A nanobody against a Paenibacillus PqqD family protein

A phenylalanine projected from one helix of the target, a PqqD family protein from an unclassified Paenibacillus. Flanked by aspartates and lying near the edge of a β-strand, its ring was part of a site that offered a binder both oily surface and hydrogen-bond partners. All structures and outcomes described here came from computation, and none was measured.

Target sequence: MEGVVYPLPCTFHSNTNKIGAWPMILKQNMFVQLRIINKIKYLAINQHIFELDEVGELVWDSIDGATSLEAIVHRIADQYKMPSEEIHKDIASFVKDLEKYELVEVERE

Starting nanobody sequence: EVQLVESGGGLVQAGGSLRLSCAASGSISSDDSVGWYRQAPGKQRVVVASILSALMKVYSNSVKGRFTISRDNAKNTVYLQMNSLKPEDTAVYYCWLRDDDGDDYWGQGTQVTVSS

Folding the sequences together gives this model.
Amino acid sequence: MEGVVYPLPCTFHSNTNKIGAWPMILKQNMFVQLRIINKIKYLAINQHIFELDEVGELVWDSIDGATSLEAIVHRIADQYKMPSEEIHKDIASFVKDLEKYELVEVERE
Amino acid sequence: EVQLVESGGGLVQAGGSLRLSCAASGSISSDDSVGWYRQAPGKQRVVVASILSALMKVYSNSVKGRFTISRDNAKNTVYLQMNSLKPEDTAVYYCWLRDDDGDDYWGQGTQVTVSS
Repeated sequence: MEGVVYPLPCTFHSNTNKIGAWPMILKQNMFVQLRIINKIKYLAINQHIFELDEVGELVWDSIDGATSLEAIVHRIADQYKMPSEEIHKDIASFVKDLEKYELVEVERE
Repeated sequence: EVQLVESGGGLVQAGGSLRLSCAASGSISSDDSVGWYRQAPGKQRVVVASILSALMKVYSNSVKGRFTISRDNAKNTVYLQMNSLKPEDTAVYYCWLRDDDGDDYWGQGTQVTVSS
């Protein structure tokens, strides 16, 4: 048997700490402004400016209110030919920061 | 426990530059968030610049293009290069680190004063 089970690991932690958990679906906050300065993309909201690297930009562009975090991780892992586990940790941390700074909203259920 | 010690503050004329350094005790993990906050008299401590993850840096809108955050993991040190300084940049600047458990650590702060 594989303990593959389906429930998310969040059952052993407070639910408020599981912003990056599968199969969460996120959407971009409508008040985020996109700015391009010297060919570098920045996001702006609440008087903060966020500079994303190439992978962060791909994650941001994939947050569309319909694609799960799991699917985003797999898409990026395939593009970079990397194991999903390695990419998942970085993306989960990044998404947690996006939520903290109100760049994204949870689109569950 | 992490201890953070800032240095590099001082008095400088408007238009000048300063480089702040923050030395951390122990190794800074690549997963730790690190950054600089500042607090002007009578105001709340607010973010200036942070390296939040391998994928993202954040800057306050007021310092964009003038300040640059960087880190040197081999020296366990975080830097803030501050160019084109303005009087409104006058504040106590604090080094900040958040570990994987979500615990925050703060330095004692270094004063930056920008004269007009």

Residues are numbered sequentially along each chain, without an antibody numbering scheme. In the starting design, the binder's CDR2 loop covered that phenylalanine, target Phe94, while the adjoining backbone paired with the target strand. Each mutant was built on the current lead, the best design up to that point. Swapped residues always belong to the binder, and the residues they touch to the target.

The first mutant combined L52V, S53Y, L55F and Y59P. Leu52 had rested on target Asp97 and Tyr101, Ser53 had grazed the helix, Leu55 had touched Asp53, Val55, Gly56 and Phe94, and Tyr59 had made a backbone hydrogen bond with Ile49. The predicted interface was far poorer than that of the current lead, and no reliable pose emerged. Proline has no amide hydrogen and may have disrupted the strand pairing, although any of the swaps could have contributed.

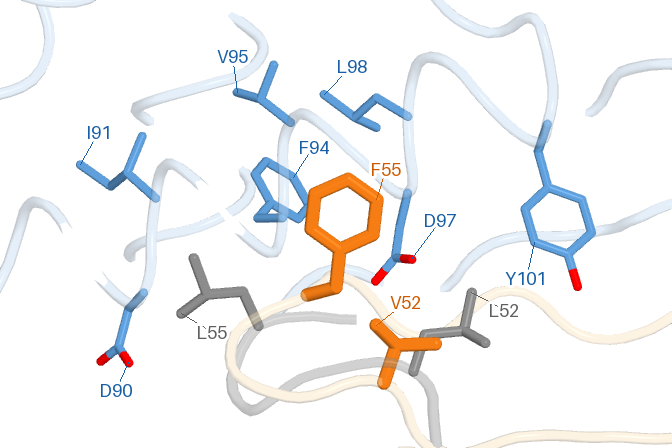
L55F and L52V overlaid on the earlier pose near target Phe94, Asp97 and Tyr101, with old side chains gray, new ones orange and target residues blue. Each close-up shows one of several predicted models, with close polar atoms joined by dashes; the discussion ignores those that don't recur across predictions.

L52Y, S53R, L55E and R98V changed the same three CDR2 positions along with Arg98 in CDR3, which had sat near the like-charged target Lys100. The set was predicted to destabilize the complex greatly, leaving its geometry uncertain. A glutamate at 55 would have faced target Asp53 and Asp90, a plausible source of repulsion.

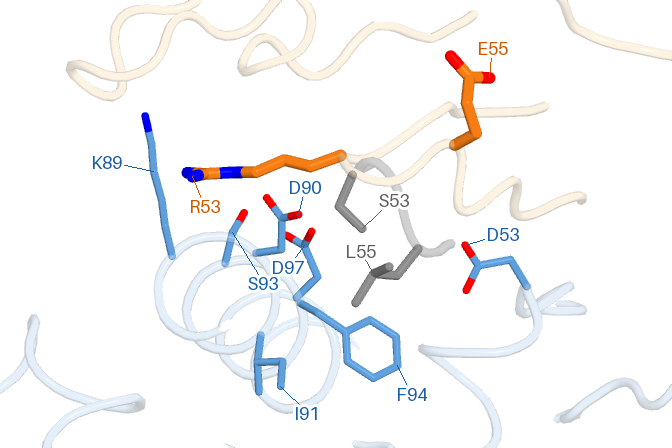
L55E and S53R overlaid on the earlier pose near target Asp53, Asp90 and Phe94.

D31Q, L55Y, M56Y and K57Y came next. Asp31 had formed a salt bridge with target Lys89, Leu55 and Met56 had shared Phe94, and Lys57 had paired through its backbone with Glu51. Much looser binding was predicted, with no dependable pose. Three consecutive tyrosines may have been too bulky, and glutamine could not replace the aspartate's charge.

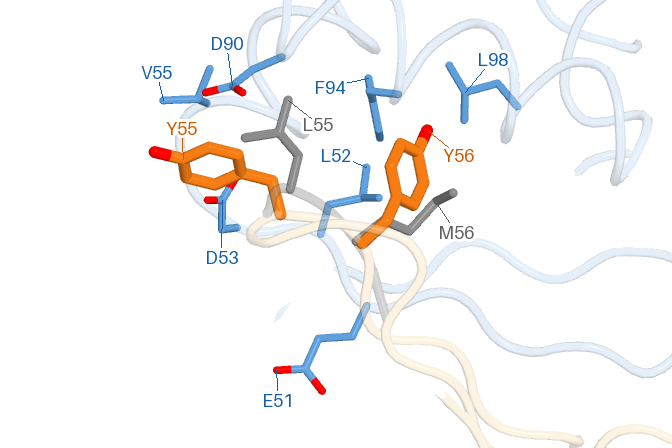
M56Y and L55Y overlaid on the earlier pose near target Leu52, Val55 and Phe94.

Another mutant paired A54V with M56L. Ala54 had only brushed target Asp53, whereas Met56 had lain against Phe50, Leu52, Phe94, Asp97 and Leu98. The complex showed impaired binding in the prediction and could not be placed with confidence. Both swaps added branching, but no contacts were available to show which mattered.

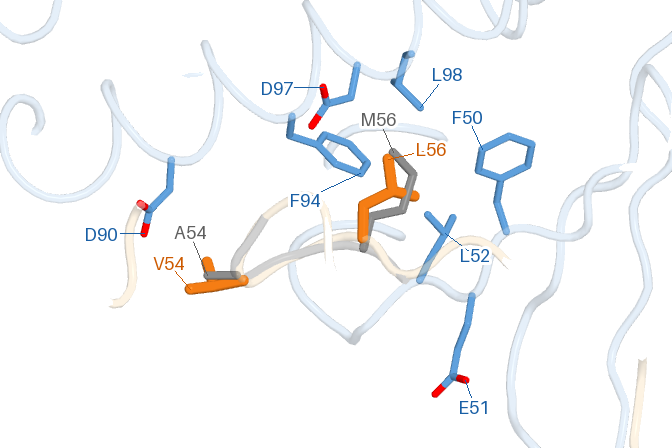
M56L and A54V near target Phe50, Leu52 and Phe94.

K57N and Y59R altered the residues whose backbones bonded to target Glu51 and Ile49. Swapped into the current lead, they weakened predicted binding and left the pose in doubt. Asparagine favors strands less than lysine does, which might have loosened the pairing.

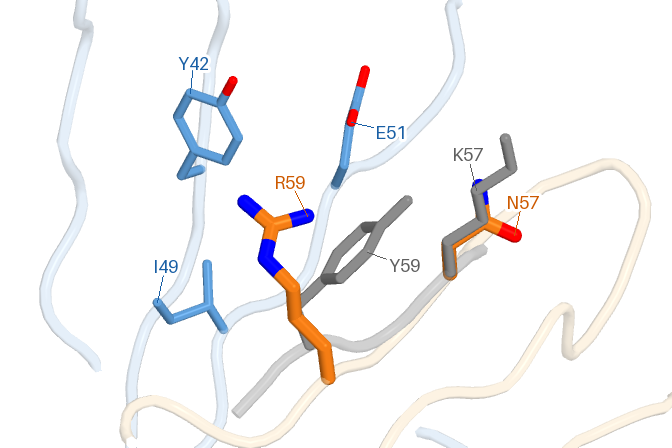
Y59R and K57N near target Tyr42, Ile49 and Glu51.

L55H and M56L replaced the two hydrophobic residues that lay on target Phe94. The predicted interface was better, and this mutant became the current lead. His55 kept the backbone bond to Asp53 and the packing on Val55 and Phe94, and added hydrogen bonds to Asp53 and Asp90. Leu56 touched Phe50, Tyr101 and Leu103. The pose shifted, breaking the salt bridge from binder Asp31 and bringing the framework against the target's N-terminal segment. Since M56L had also appeared in a weaker mutant, histidine was the likelier source of the gain, though neither swap was tested alone.

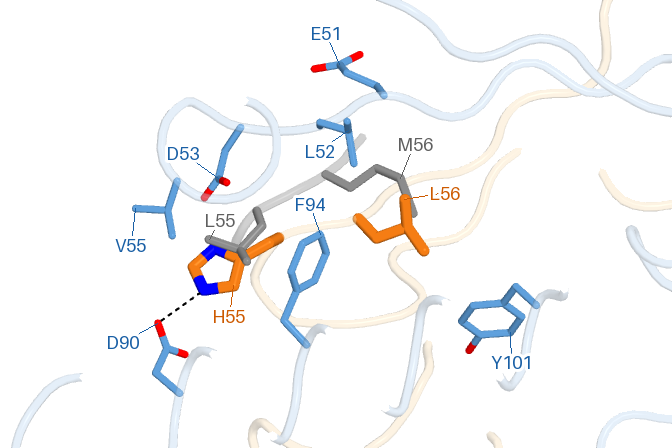
L55H and M56L near target Asp53, Asp90, Phe94 and Tyr101.

H55N changed only that histidine, with its bonds to both target aspartates and its contact with Phe94. The swap was predicted to destabilize the complex markedly. Asn55 kept a hydrogen bond to Asp53 but lost Asp90, the backbone bond and the packing, and the binder moved. Polarity alone was evidently insufficient, and the position seemed to need the ring's reach and flat surface.

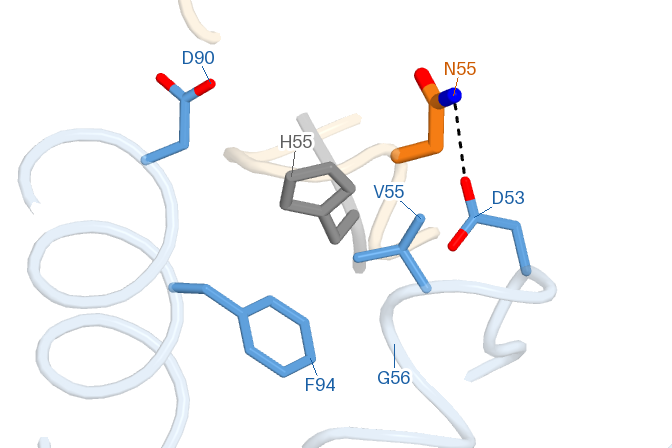
H55N near target Asp53, Asp90 and Phe94.

H55K, L56K, V58F and R98F were introduced together. His55 had bridged the aspartates, Leu56 had touched target Phe50, Tyr101 and Leu103, Val58 had met Pro7, His48 and Phe50, and Arg98 had skimmed Tyr6. The prediction was far looser binding, with no settled pose. Burying a lysine at 56 among hydrophobic residues was one likely cost.

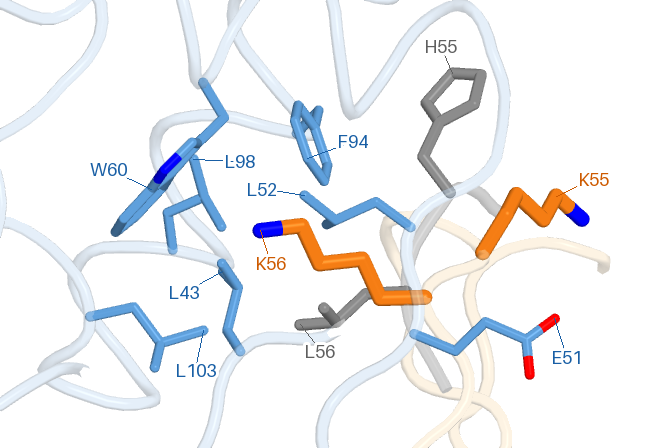
H55K and L56K overlaid on the earlier pose near target Leu52, Phe94 and Leu103.

S53T and V58I each added a single carbon. In the current lead, Ser53 hydrogen-bonded to target Asp97, and Val58 lay on Pro7, His48 and Phe50. Modelled binding was severely impaired. Ile58 kept the same partners, while Thr53 still touched Asp97 but no longer bonded to it. That lost bond was a possible cause, though the swaps were not separated.

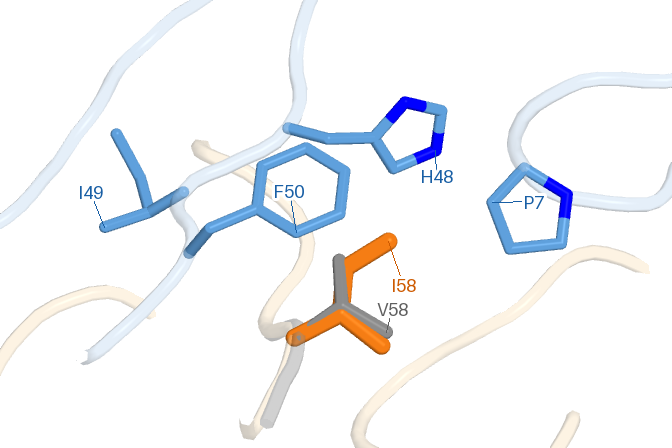
V58I near target Pro7, His48 and Phe50.

L52I rearranged a side chain that had packed against target Phe50 and Tyr101, at a position whose backbone also bonded to Tyr101. The swap boosted predicted binding and was carried forward. Ile52 touched both rings and also Asp97, although the backbone bond and some framework contacts with the target's N-terminus disappeared. Branching closer to the backbone probably suited this surface better.

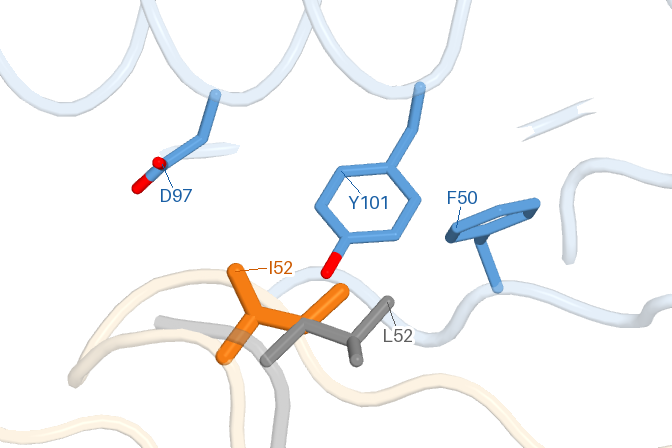
L52I near target Phe50, Asp97 and Tyr101.

L56F and R98Y followed. Leu56 now sat among target Phe50, Phe94 and Leu98, and Arg98 was again near Lys100. The computed interface was far worse than that of the current lead and had no trustworthy pose. Removing a like charge would ordinarily help, so suspicion fell on the rigid ring at 56, which may have overfilled the pocket.

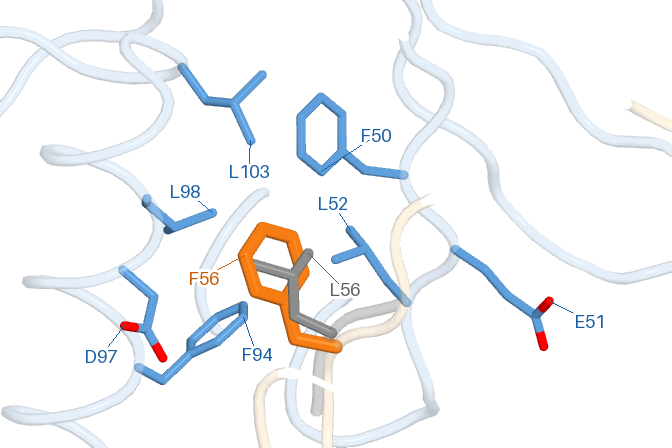
L56F near target Phe50, Phe94 and Leu98.

I52G, H55K, L56V and V58I replaced the residues covering target Tyr101, Asp90, Leu98 and His48, respectively. They were predicted to destabilize the complex heavily, and its arrangement was unresolved. Glycine and valine presumably left hydrophobic surface uncovered, while lysine could not mimic the histidine ring.

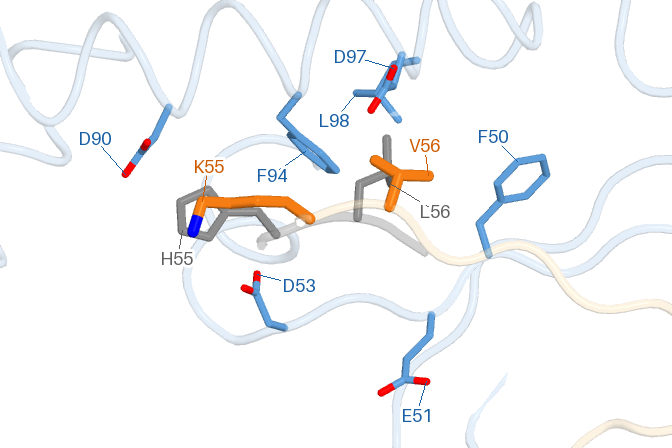
H55K and L56V near target Asp53, Asp90 and Phe94.

The next mutant carried L56H, V58I, Y59L and R98W. Leu56 had occupied the hydrophobic pocket, Val58 and Tyr59 had run along target His48 to Phe50, and Arg98 had neighbored Lys100. Binding was expected to be much looser, and no firm pose was found. A polar ring at 56 may have lacked hydrogen-bond partners in the pocket.

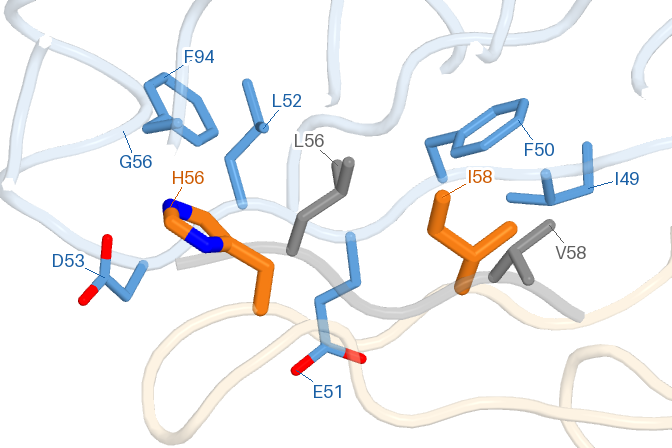
L56H and V58I overlaid on the earlier pose near target Ile49, Phe50 and Phe94.

I52T, S53D, K57I and R98K were also tried as a group. Ile52 had touched target Phe50, Asp97 and Tyr101, Ser53 now only grazed Phe94 and Asp97, Lys57 had lain on Glu51, and Arg98 had faced Lys100. Predicted binding was badly impaired, with no credible pose. Aspartate at 53 would have approached a like charge, and lysine at 98 would have preserved the repulsion there.

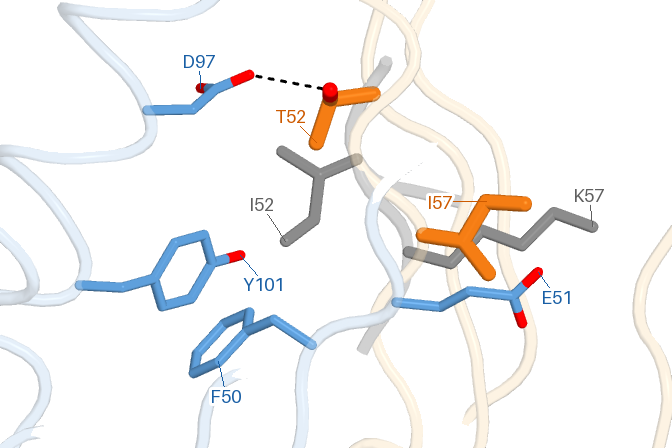
I52T and K57I near target Phe50, Glu51 and Tyr101.

I52L and Y59T restored leucine at the position touching target Phe50, Asp97 and Tyr101, and shortened the residue paired with Ile49. The swaps sharply reduced predicted binding. Leu52 lost Asp97, and binder Lys57 no longer packed on Glu51, but Thr59 retained its backbone bond. This agreed with the earlier preference for isoleucine, although the contacts hardly explained so large a drop.

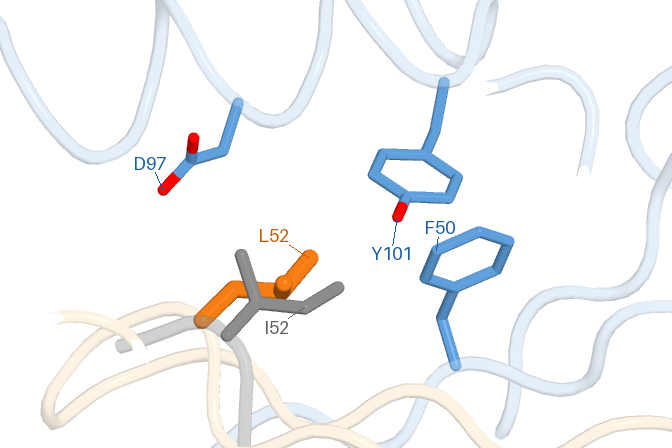
I52L near target Phe50, Asp97 and Tyr101.

In the mutant with S53D, A54G, L56K and Y59P, the first two swaps affected light contacts with target Asp97 and Asp53, and the others affected the pocket and the bond to Ile49. The predicted interface was much poorer, and the binder had no clear placement. Charge repulsion, a buried lysine and a proline in the strand were all plausible causes.

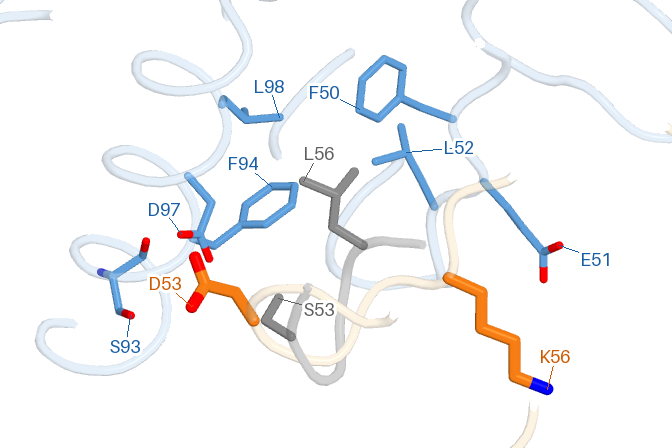
L56K and S53D overlaid on the earlier pose near target Phe50, Phe94 and Asp97.

S30D, S53N, V58E and R98E formed another set. Ser30 had made no lasting contact, Ser53 had grazed target Phe94 and Asp97, Val58 had rested on His48 and Phe50, and Arg98 had been close to Lys100. The set was predicted to stabilize the complex, and it became the current lead. In a shifted pose, Asn53 packed on Phe94 and hydrogen-bonded to Asp97, Glu58 bonded to His48 while still touching Phe50, and Glu98 formed a salt bridge with Lys100. Binder Leu56 also reached Leu103, while Asp30 stayed clear of the target. Better matching of polar partners probably helped, but no single swap could be credited.

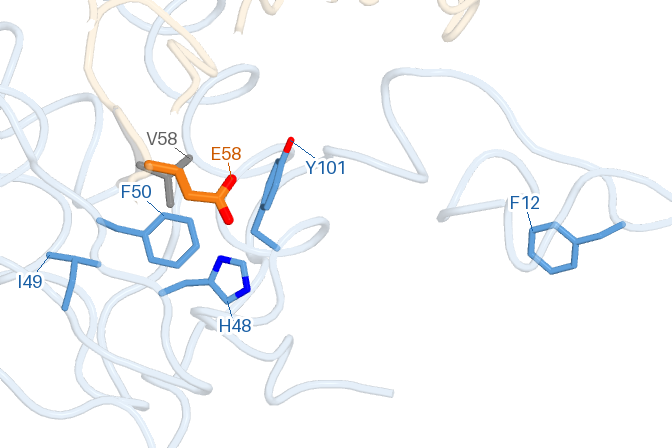
V58E near target His48, Ile49 and Phe50.

I52A, L56Y, E58Y and Y59H changed three residues that shared target Phe50, together with the one paired to Ile49. Far looser binding was predicted, without a convincing pose. Alanine likely gave up packing, tyrosine may have crowded the pocket, and the carboxylate that had bonded to His48 was gone.

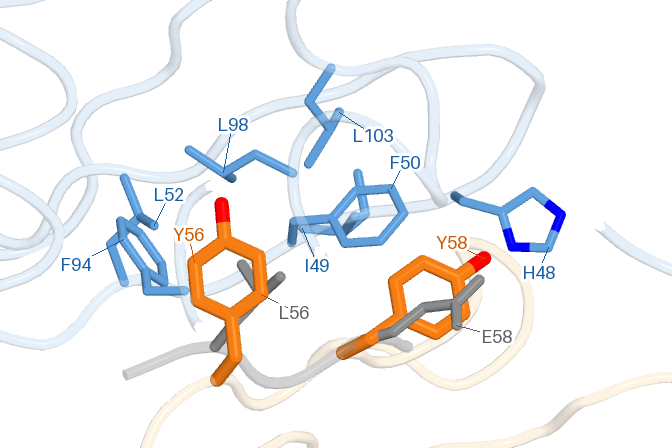
L56Y and E58Y overlaid on the earlier pose near target His48, Phe50 and Phe94.

H55D replaced the histidine that linked target Asp53 and Asp90 and lay on Val55 and Phe94. The complex showed greatly impaired binding in the prediction, and no reliable pose remained. Like asparagine, aspartate lacked the ring, and its charge probably also repelled both target carboxylates.

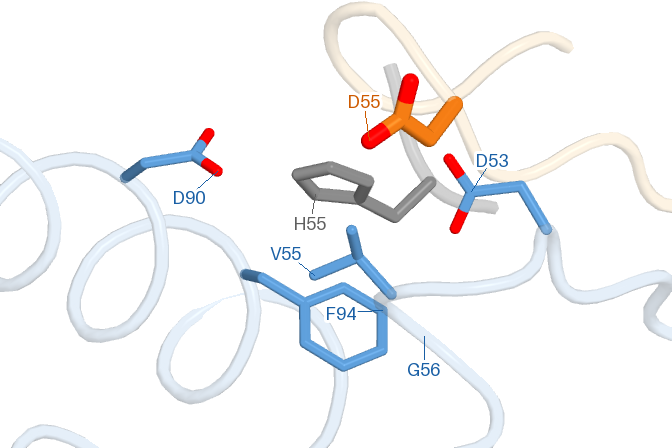
H55D overlaid on the earlier pose near target Asp53, Asp90 and Phe94.

The best design therefore carried S30D, L52I, S53N, L55H, M56L, V58E and R98E. Its predicted binding was far better than that of the starting nanobody, and its interface was modelled with confidence.

Final nanobody sequence: EVQLVESGGGLVQAGGSLRLSCAASGSISDDDSVGWYRQAPGKQRVVVASIINAHLKEYSNSVKGRFTISRDNAKNTVYLQMNSLKPEDTAVYYCWLEDDDGDDYWGQGTQVTVSS

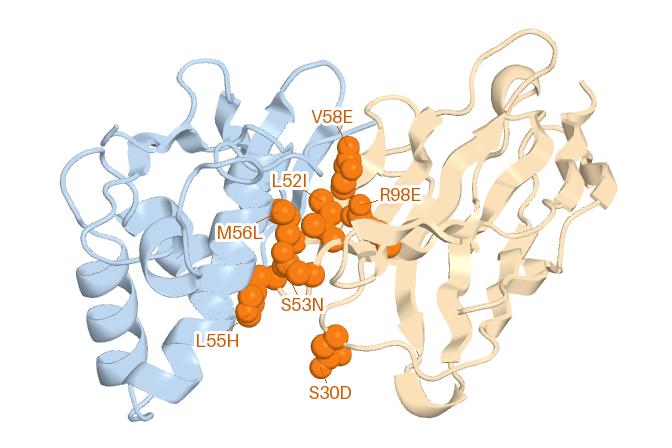
The final complex, with the target pale blue, the binder pale orange and side chains that differ from the start shown as orange spheres.

For this target, the predictions favored a CDR2 with histidine at 55, able to bond to target Asp53 and Asp90 while lying on Phe94, and medium-sized aliphatic residues nearby: isoleucine at 52 against Phe50 and Tyr101, and leucine at 56 among Phe50, Phe94, Leu98 and Leu103. Binder positions 57, 59 and 61 supplied backbone bonds to target Glu51, Ile49 and Gln47, and framework Lys64 added a salt bridge to Glu51. At the rim, the favored combination was asparagine at 53 for target Asp97, glutamate at 58 for His48 and glutamate at 98 for Lys100.

The predictions most clearly disfavored asparagine or aspartate at 55. On weaker evidence, drawn from combined swaps, they also argued against small residues at 52, aspartate at 53, aromatic or charged residues at 56, and proline in the paired strand.